The target is the DUF1905 domain-containing protein from Alphaproteobacteria.

Target sequence: MTGTYRFASTIWRYPGEAAWRFVTLPEPISREIQLFHPRRAGFGSVKVTAAIGGSEWRTSLFPDKKTGRYLLPIKADVRKKEHLEDGAELEVSLVVPCD

Starting nanobody, numbered sequentially along the chain: QVQLQESGGGLVQAGGSLRLSCAASGNIRSILMTGWYRQAPGKERELVASILLPGITNYADSVKGRFTISRDNAKNTVYLQMNSLKPEDTAVYYCAAELYYRDSSGNEIFSDDTYWGQGTQVTVSS

Computed backbone of the complex, before any changes:
Amino acid sequence: MTGTYRFASTIWRYPGEAAWRFVTLPEPISREIQLFHPRRAGFGSVKVTAAIGGSEWRTSLFPDKKTGRYLLPIKADVRKKEHLEDGAELEVSLVVPCD
Amino acid sequence: QVQLQESGGGLVQAGGSLRLSCAASGNIRSILMTGWYRQAPGKERELVASILLPGITNYADSVKGRFTISRDNAKNTVYLQMNSLKPEDTAVYYCAAELYYRDSSGNEIFSDDTYWGQGTQVTVSS
């Protein structure tokens, strides 16, 4: 069953040389994705299509079981196009494909 | 290509501790996630623990509170500290890594491939 989710969150920078940027999914949305999307690959990542503003791209959610919430990486091209700076509030849409 | 080498396995009494190491070599800048799987005879391989970034770690419910995964970036080595070992922890433990690369624009491109070590035996006697 394909899931579609919308939420507001804040982009944040993971400290360090690689300078990853993430959005943390709300816990209720993370729980729904866990329940309705069986994880199959590797270390529990979930393939999704993400959309912010006018940008849409394929990526993966990474689990953080300490918080019960998924992390969504925001790639450099999307950050540039959508003018997303660290600490920015944004609306995210996700499509999680069935099986 | 990335090569993973496990060490630290062995025989230990129930209640004891072991520390597994996974040394990475080769194209190590491409490592996204590292973790540990285990496989007991006649059973399916199961995820034990993984680390994406320091502070972002995941554990199987069966080992939570007893096992700790950590990374030493200076040595390109990931550790699994195993405490309060039980006979049901007996298995071959495999280090595994998932890779990525950055393109010329700085975008992360995730690989579907998983690289595996050769495995190290852990035996917990009662």

All structures and binding changes described here were computed from predicted interfaces, and none was measured.

The first candidate carried Asn107Asp in CDR3, and computed binding went down relative to the starting nanobody, which remained the reference, or best design so far. Asn107 had rested against target Lys75 and hydrogen-bonded to the backbone of Ala76 and to both backbone and side chain of Asp77. Aspartate traded these contacts for a salt bridge with Lys75, probably a poor exchange because it lacks the amide's hydrogen-bond donor and put a negative charge beside Asp77.

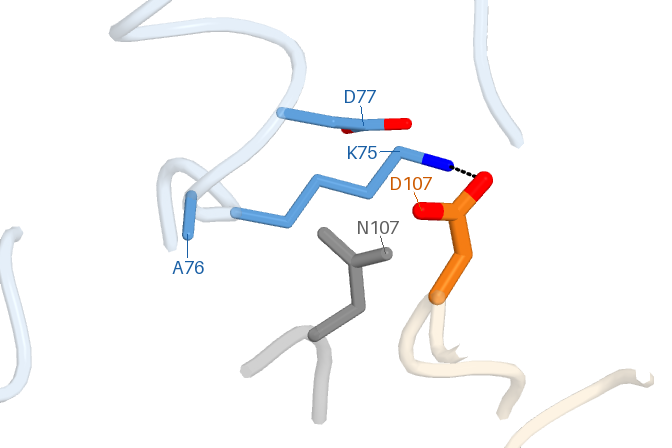
Asn107Asp is shown with the old side chain in gray, the new one in orange, and target Lys75, Ala76 and Asp77 in blue. Throughout, dashed lines are the polar contacts of just the one model drawn; some don't hold up in repeat predictions, and the text doesn't count them.

Gly35Trp in CDR1 and Tyr100Asp in CDR3, made together, were strongly disfavored by the calculation. In the reference, Gly35 only grazed target Phe43, while Tyr100 lay against target Trp20. The candidate could not be placed reliably on the target, so its contacts were unknown. Crowding near Phe43 or the loss of an aromatic partner for Trp20 could each have been responsible.

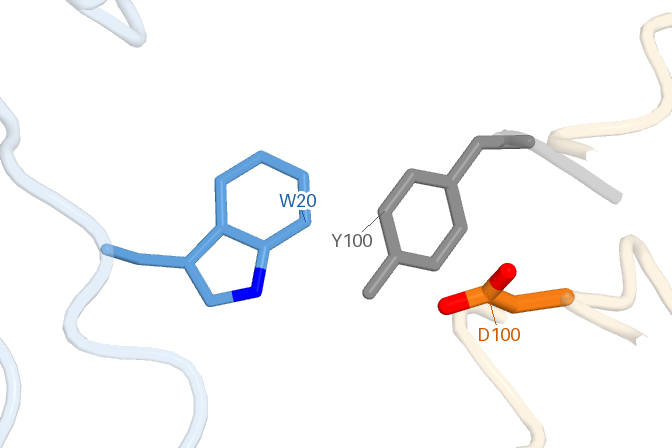
Tyr100Asp is shown beside target Trp20, with the candidate laid onto the reference pose.

With Arg102Trp in CDR3, the modelled interaction got weaker. Arginine had donated a hydrogen bond to the backbone of target Ala18, whereas tryptophan leaned on target Lys75. Binder Glu108 and Phe110 also lost contact with target Trp20, and Phe110 left target Pro73, suggesting that the bulky ring unsettled the rest of the loop.

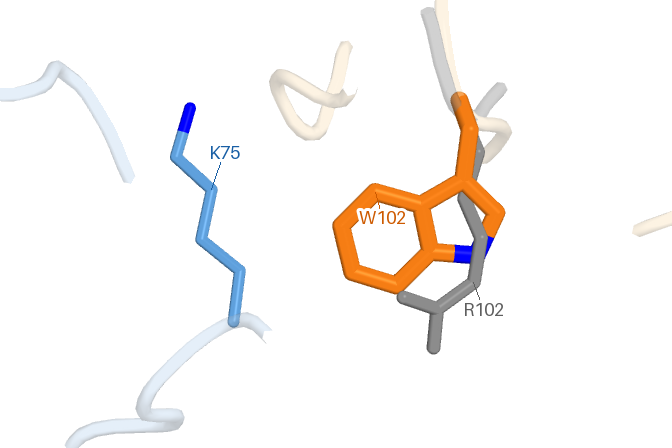
Arg102Trp is shown near target Lys75, with the old binder laid onto the new pose.

The CDR2 replacement Asn58Tyr was predicted to weaken binding. Asparagine had fitted against target Pro63 and Lys65 and hydrogen-bonded to their backbone. Tyrosine touched Lys65 but made neither bond, and farther away binder Phe110 lost target Trp20 and Pro73. A short amide seemed to suit this exposed stretch of backbone better than a long ring.

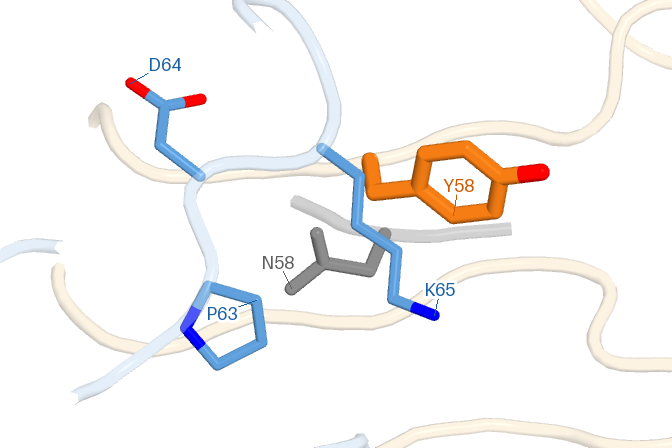
Asn58Tyr is shown with target Pro63, Asp64 and Lys65.

Computed binding fell with Leu53Tyr, also in CDR2. Leucine had nestled among the target's aromatic Tyr14, Trp20 and Phe22. Tyrosine kept Trp20 and reached Ala18, hydrogen-bonding to its backbone, but gave up Tyr14 and Phe22. Neighboring binder Pro54 lost its backbone bond to Tyr14 as well. The new polar contact apparently did not repay the poorer fit to the aromatic patch.

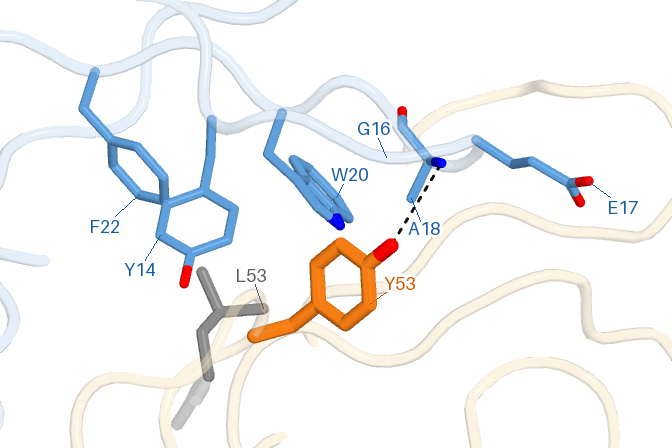
Leu53Tyr is shown among target residues including Tyr14, Ala18, Trp20 and Phe22.

The next candidate, Ile56Pro in CDR2, was disfavored by the calculation. Isoleucine had spanned target Tyr14, Asp64 and Leu71, and proline retained only Tyr14. Its compact ring probably covered too little of this surface, and it may also have restricted the loop's backbone.

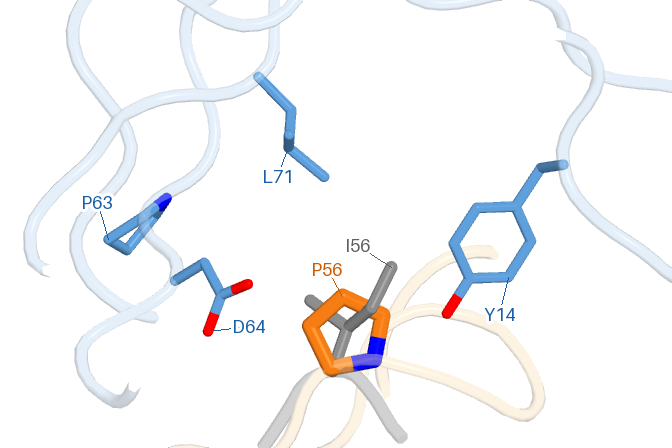
Ile56Pro is shown with target Tyr14, Pro63, Asp64 and Leu71.

Asp112Asn in CDR3 left computed binding essentially unchanged, and the reference kept its aspartate. The salt bridge to target Lys47 disappeared, with the similarly sized but neutral asparagine hardly reaching that residue. The charge pair therefore seemed to add little, as often happens when water competes well for both partners.

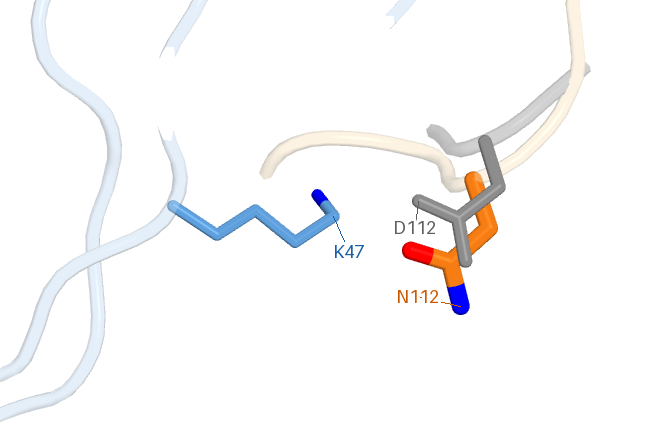
Asp112Asn is shown beside target Lys47.

When Ser50Gly and Asn58Ile were combined in CDR2, the modelled interaction got much weaker. Ser50 had sat against target Phe43, which glycine scarcely reached. Isoleucine at 58 touched target Phe43 and Pro63 but could not reproduce asparagine's hydrogen bonds to the target backbone. Binder Tyr37 also lost its bond to the backbone of target Gly42. Lost packing and lost hydrogen bonds were both plausible causes, and their shares could not be separated.

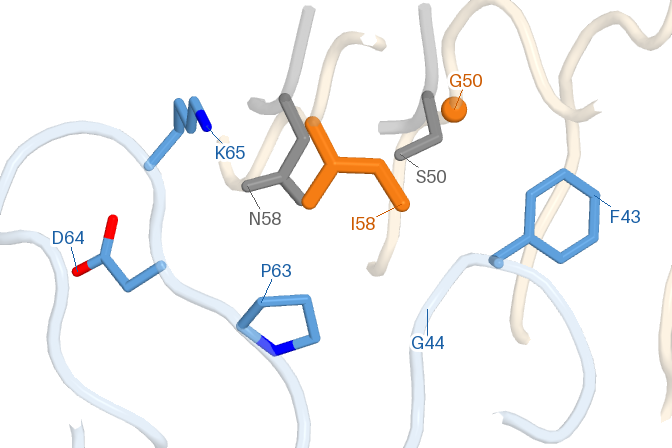
Ser50Gly and Asn58Ile are shown with target Phe43, Gly44, Pro63, Asp64 and Lys65.

Arg102Tyr in CDR3 was predicted to weaken binding. Arginine's hydrogen bond to target Ala18 was lost, and tyrosine found no lasting partner. Binder Asn107 also lost its contact with target Lys75 and its bonds to Asp77. As with tryptophan, an aromatic residue at 102 appeared to disturb contacts made elsewhere in CDR3.

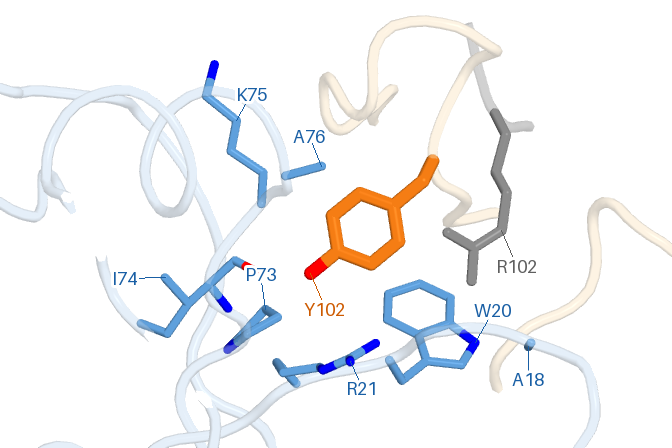
Arg102Tyr is shown with target residues including Ala18, Trp20 and Lys75.

With Asp112Gln in CDR3, computed binding went down. Glutamine lay against target Lys47 without forming the salt bridge. Since asparagine had given up that bridge at no evident cost, charge alone was an unlikely explanation. The longer side chain may have shifted the loop, because binder Arg102 and Asn107 lost their bonds to the backbone of target Ala18 and Asp77, respectively.

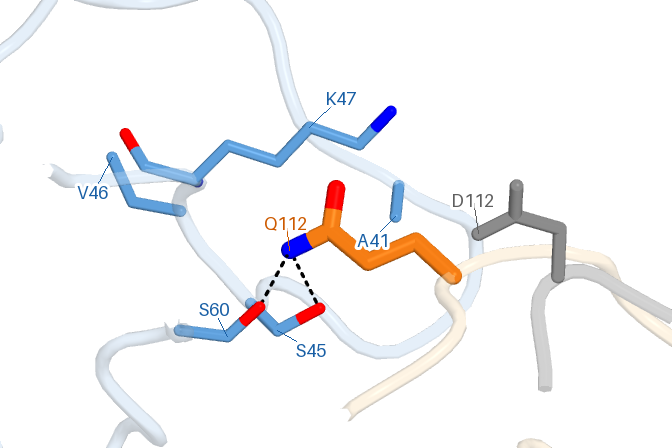
Asp112Gln is shown with target residues including Ser45, Lys47 and Ser60.

The CDR1 replacement Met33Ile was favored by the calculation, and this candidate became the reference. Methionine had contacted target Phe43 and Phe62, while isoleucine touched only Phe43. Binder Tyr37 moved its hydrogen bond from the backbone of target Gly42 to that of Phe43, and binder Glu98 gained contact with Gly42, although binder Pro54 lost its bond to target Tyr14. The contacts did not clearly explain the gain, but a stiffer, branched side chain may have seated Phe43 better.

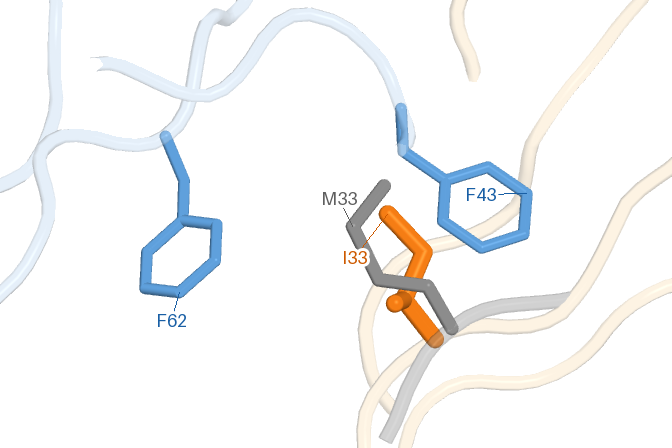
Met33Ile is shown with target Phe43 and Phe62.

Pairing Ile33Met in CDR1 with Glu108Trp in CDR3 sent computed binding sharply down. Methionine regained target Phe62, and tryptophan lay against target Trp20 as glutamate had. Binder Arg102 and Asn107 lost hydrogen bonds to the backbone of target Ala18 and Ala76, respectively. Undoing the favorable isoleucine probably accounted for some of the drop. Bulk at 108 may have added to it, though tryptophan was not tried alone on this reference.

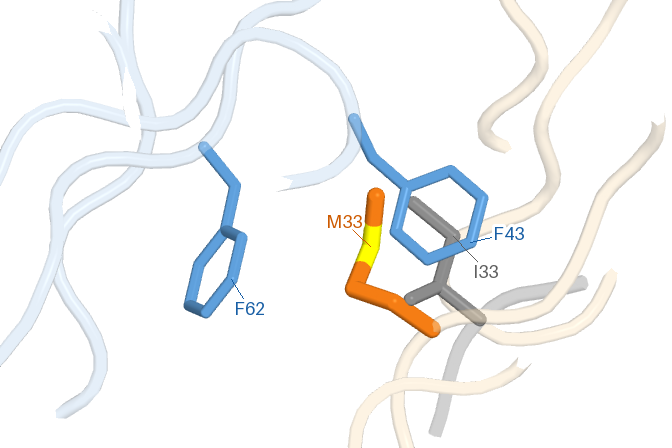
Ile33Met is shown with target Phe43 and Phe62.

Pro54Ile in CDR2 and Glu108His in CDR3 together made the modelled interaction stronger, and both joined Ile33 in the reference. Proline had touched target Tyr14, and isoleucine reached Phe22 as well. Histidine preserved glutamate's contact with target Trp20 and added a hydrogen bond to the backbone of Ala18. Meanwhile, binder Leu53 withdrew from Tyr14 and Phe22, and binder Gly55 lost a backbone bond to Tyr14. The gain could have come from either replacement or from both.

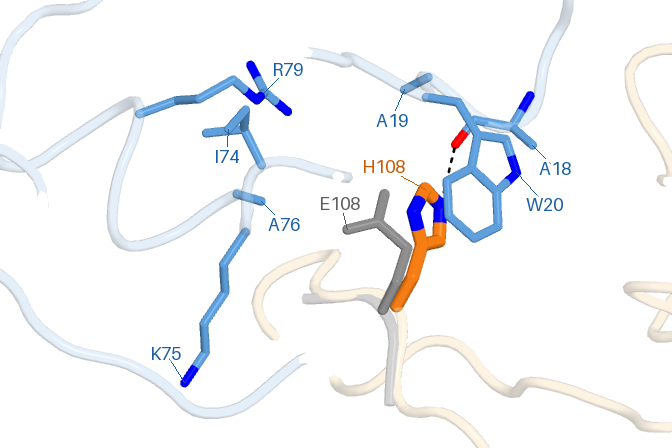
Glu108His is shown with target residues including Ala18, Trp20 and Lys75.

The calculation was indifferent to Ser105Arg in CDR3, which was not carried forward. Arginine kept the backbone hydrogen bond that serine had made to target Lys80, and it added packing and a salt bridge with target Asp77. The cost of immobilizing a long side chain and stripping water from the charges may have cancelled the attraction.

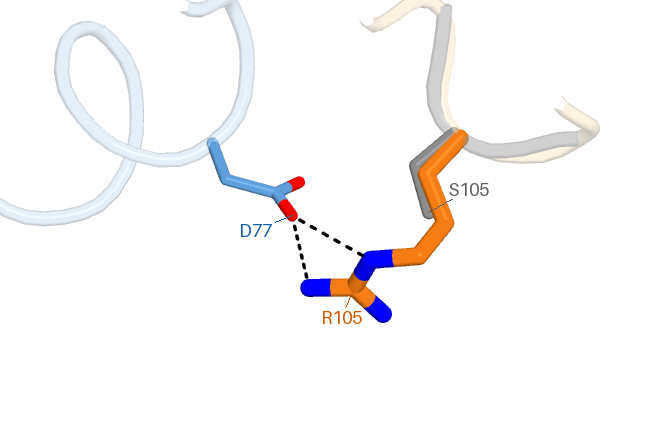
Ser105Arg is shown beside target Asp77.

Leu53Val in CDR2 was predicted to strengthen binding and entered the reference. Leucine by now touched only target Trp20, and the smaller valine kept that contact. Next door, binder Ile54 gained contact with Trp20 and a backbone hydrogen bond to target Tyr14, while Asp61 in the binder framework formed a salt bridge with target Lys65. Trimming position 53 probably let its neighbor settle more closely into the aromatic patch.

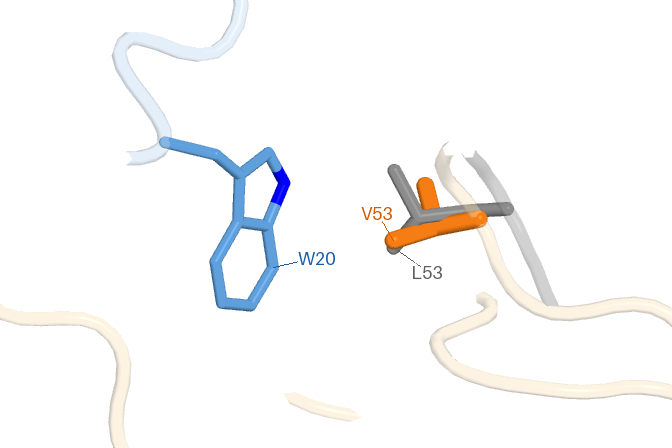
Leu53Val is shown beside target Trp20.

Computed binding stayed about level with Ser105Gly in CDR3, so serine was retained. Glycine made the same hydrogen bond to target Lys80, which came from the binder's backbone and needed no side chain. Together with the arginine result, this suggested that side-chain identity mattered little here.

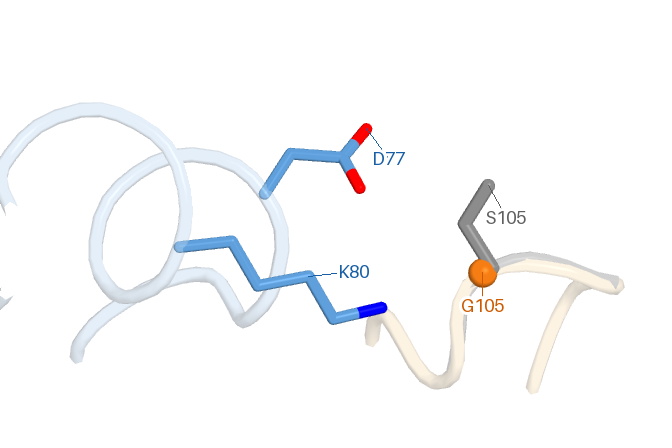
Ser105Gly is shown with target Asp77 and Lys80.

The candidate bearing Ile54Leu in CDR2 was disfavored by the calculation. Leucine preserved the backbone bond to target Tyr14 and the contacts with Tyr14 and Phe22, but it no longer met Trp20. The two side chains are isomers, so shape was the likely cause: branching close to the backbone seemed to let isoleucine reach across the whole patch.

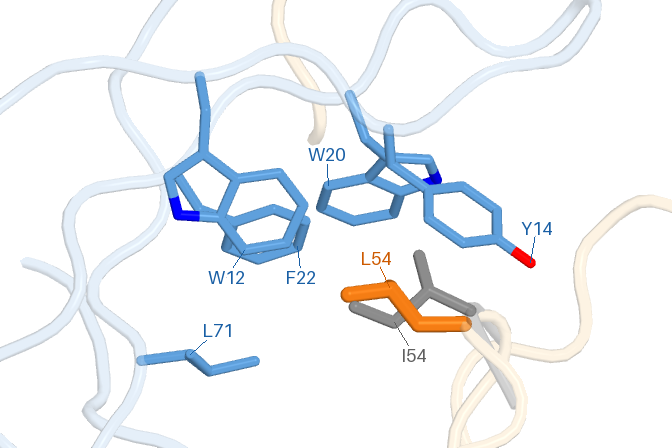
Ile54Leu is shown with target Trp12, Tyr14, Trp20, Phe22 and Leu71.

With Tyr100Leu in CDR3, the modelled interaction became far weaker. Both side chains lay against target Trp20, so the contacts alone did not explain a drop this large. A flat aromatic ring may have supported the tryptophan, or the shape of CDR3, in a way leucine could not. That reading also fitted the earlier candidate containing Tyr100Asp.

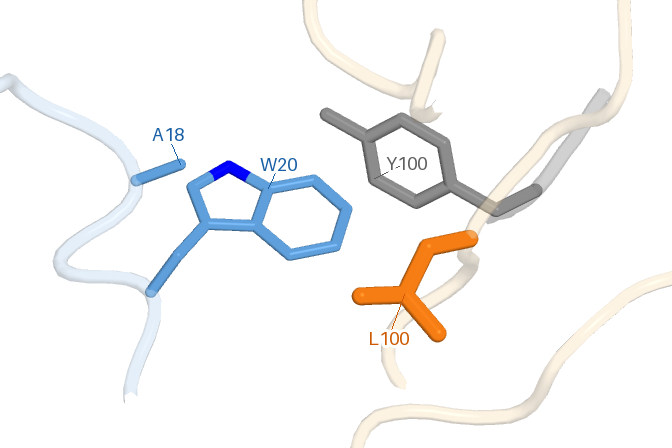
Tyr100Leu is shown with target Ala18 and Trp20.

Ser50Val in CDR2 lowered computed binding. Valine touched target Phe43 just as serine had. Elsewhere, binder Ile33 gained contact with target Phe62, and binder Asp61 lost its salt bridge to target Lys65. The extra bulk may have nudged the binder out of its close fit around Phe43, although the local contacts gave no clear cause.

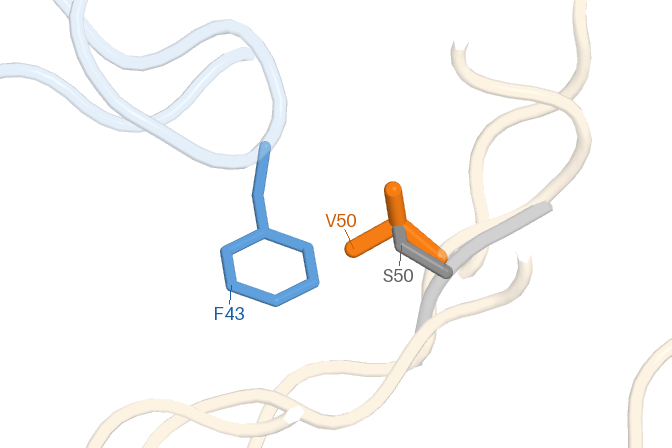
Ser50Val is shown beside target Phe43.

The best design overall carried Met33Ile, Leu53Val, Pro54Ile and Glu108His. Its interface was predicted with confidence, and its computed binding was far stronger than that of the starting nanobody.

Final sequence: QVQLQESGGGLVQAGGSLRLSCAASGNIRSILITGWYRQAPGKERELVASILVIGITNYADSVKGRFTISRDNAKNTVYLQMNSLKPEDTAVYYCAAELYYRDSSGNHIFSDDTYWGQGTQVTVSS

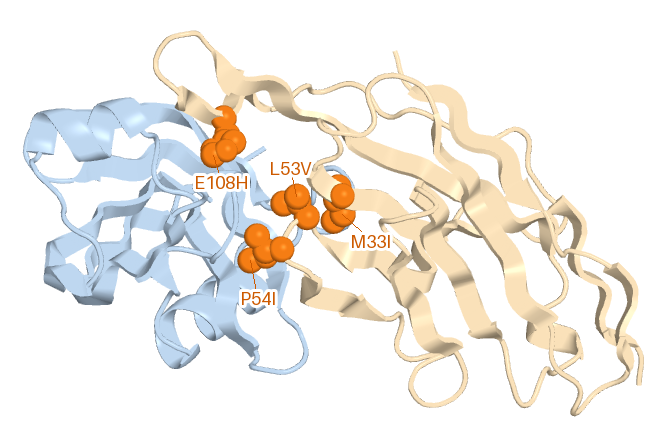
The final complex is shown with the target in pale blue, the binder in pale orange, and the side chains that differ from the start as orange spheres.

Taken together, the predictions favored a binder that fitted closely around the target's aromatic side chains. Target Phe43 was surrounded by binder Ile33, Tyr37, Leu47, Ser50, Ala96 and Glu98, with isoleucine preferred over methionine at 33 and serine over valine at 50. Target Phe62 met binder Leu32, Leu52 and Phe110. The target patch of Tyr14, Trp20 and Phe22 was best served by compact, branched hydrophobic residues, valine at 53 and isoleucine at 54, together with an aromatic tyrosine at 100. Histidine at 108 also lay against Trp20, though it was favored only as part of a pair with Ile54.

Around these patches, the calculation preferred asparagine at binder positions 58 and 107, where short, neutral amides hydrogen-bonded to the target backbone. Position 105 tolerated serine, glycine and arginine, and 112 accepted aspartate or asparagine, so salt bridges at those sites offered little predicted benefit. The predictions argued against aromatic rings at 53, 58 and 102, proline at 56, leucine at 54, the longer glutamine at 112, and a negative charge at 107 beside target Asp77. Among single replacements, exchanging the ring of Tyr100 for leucine carried the largest predicted cost.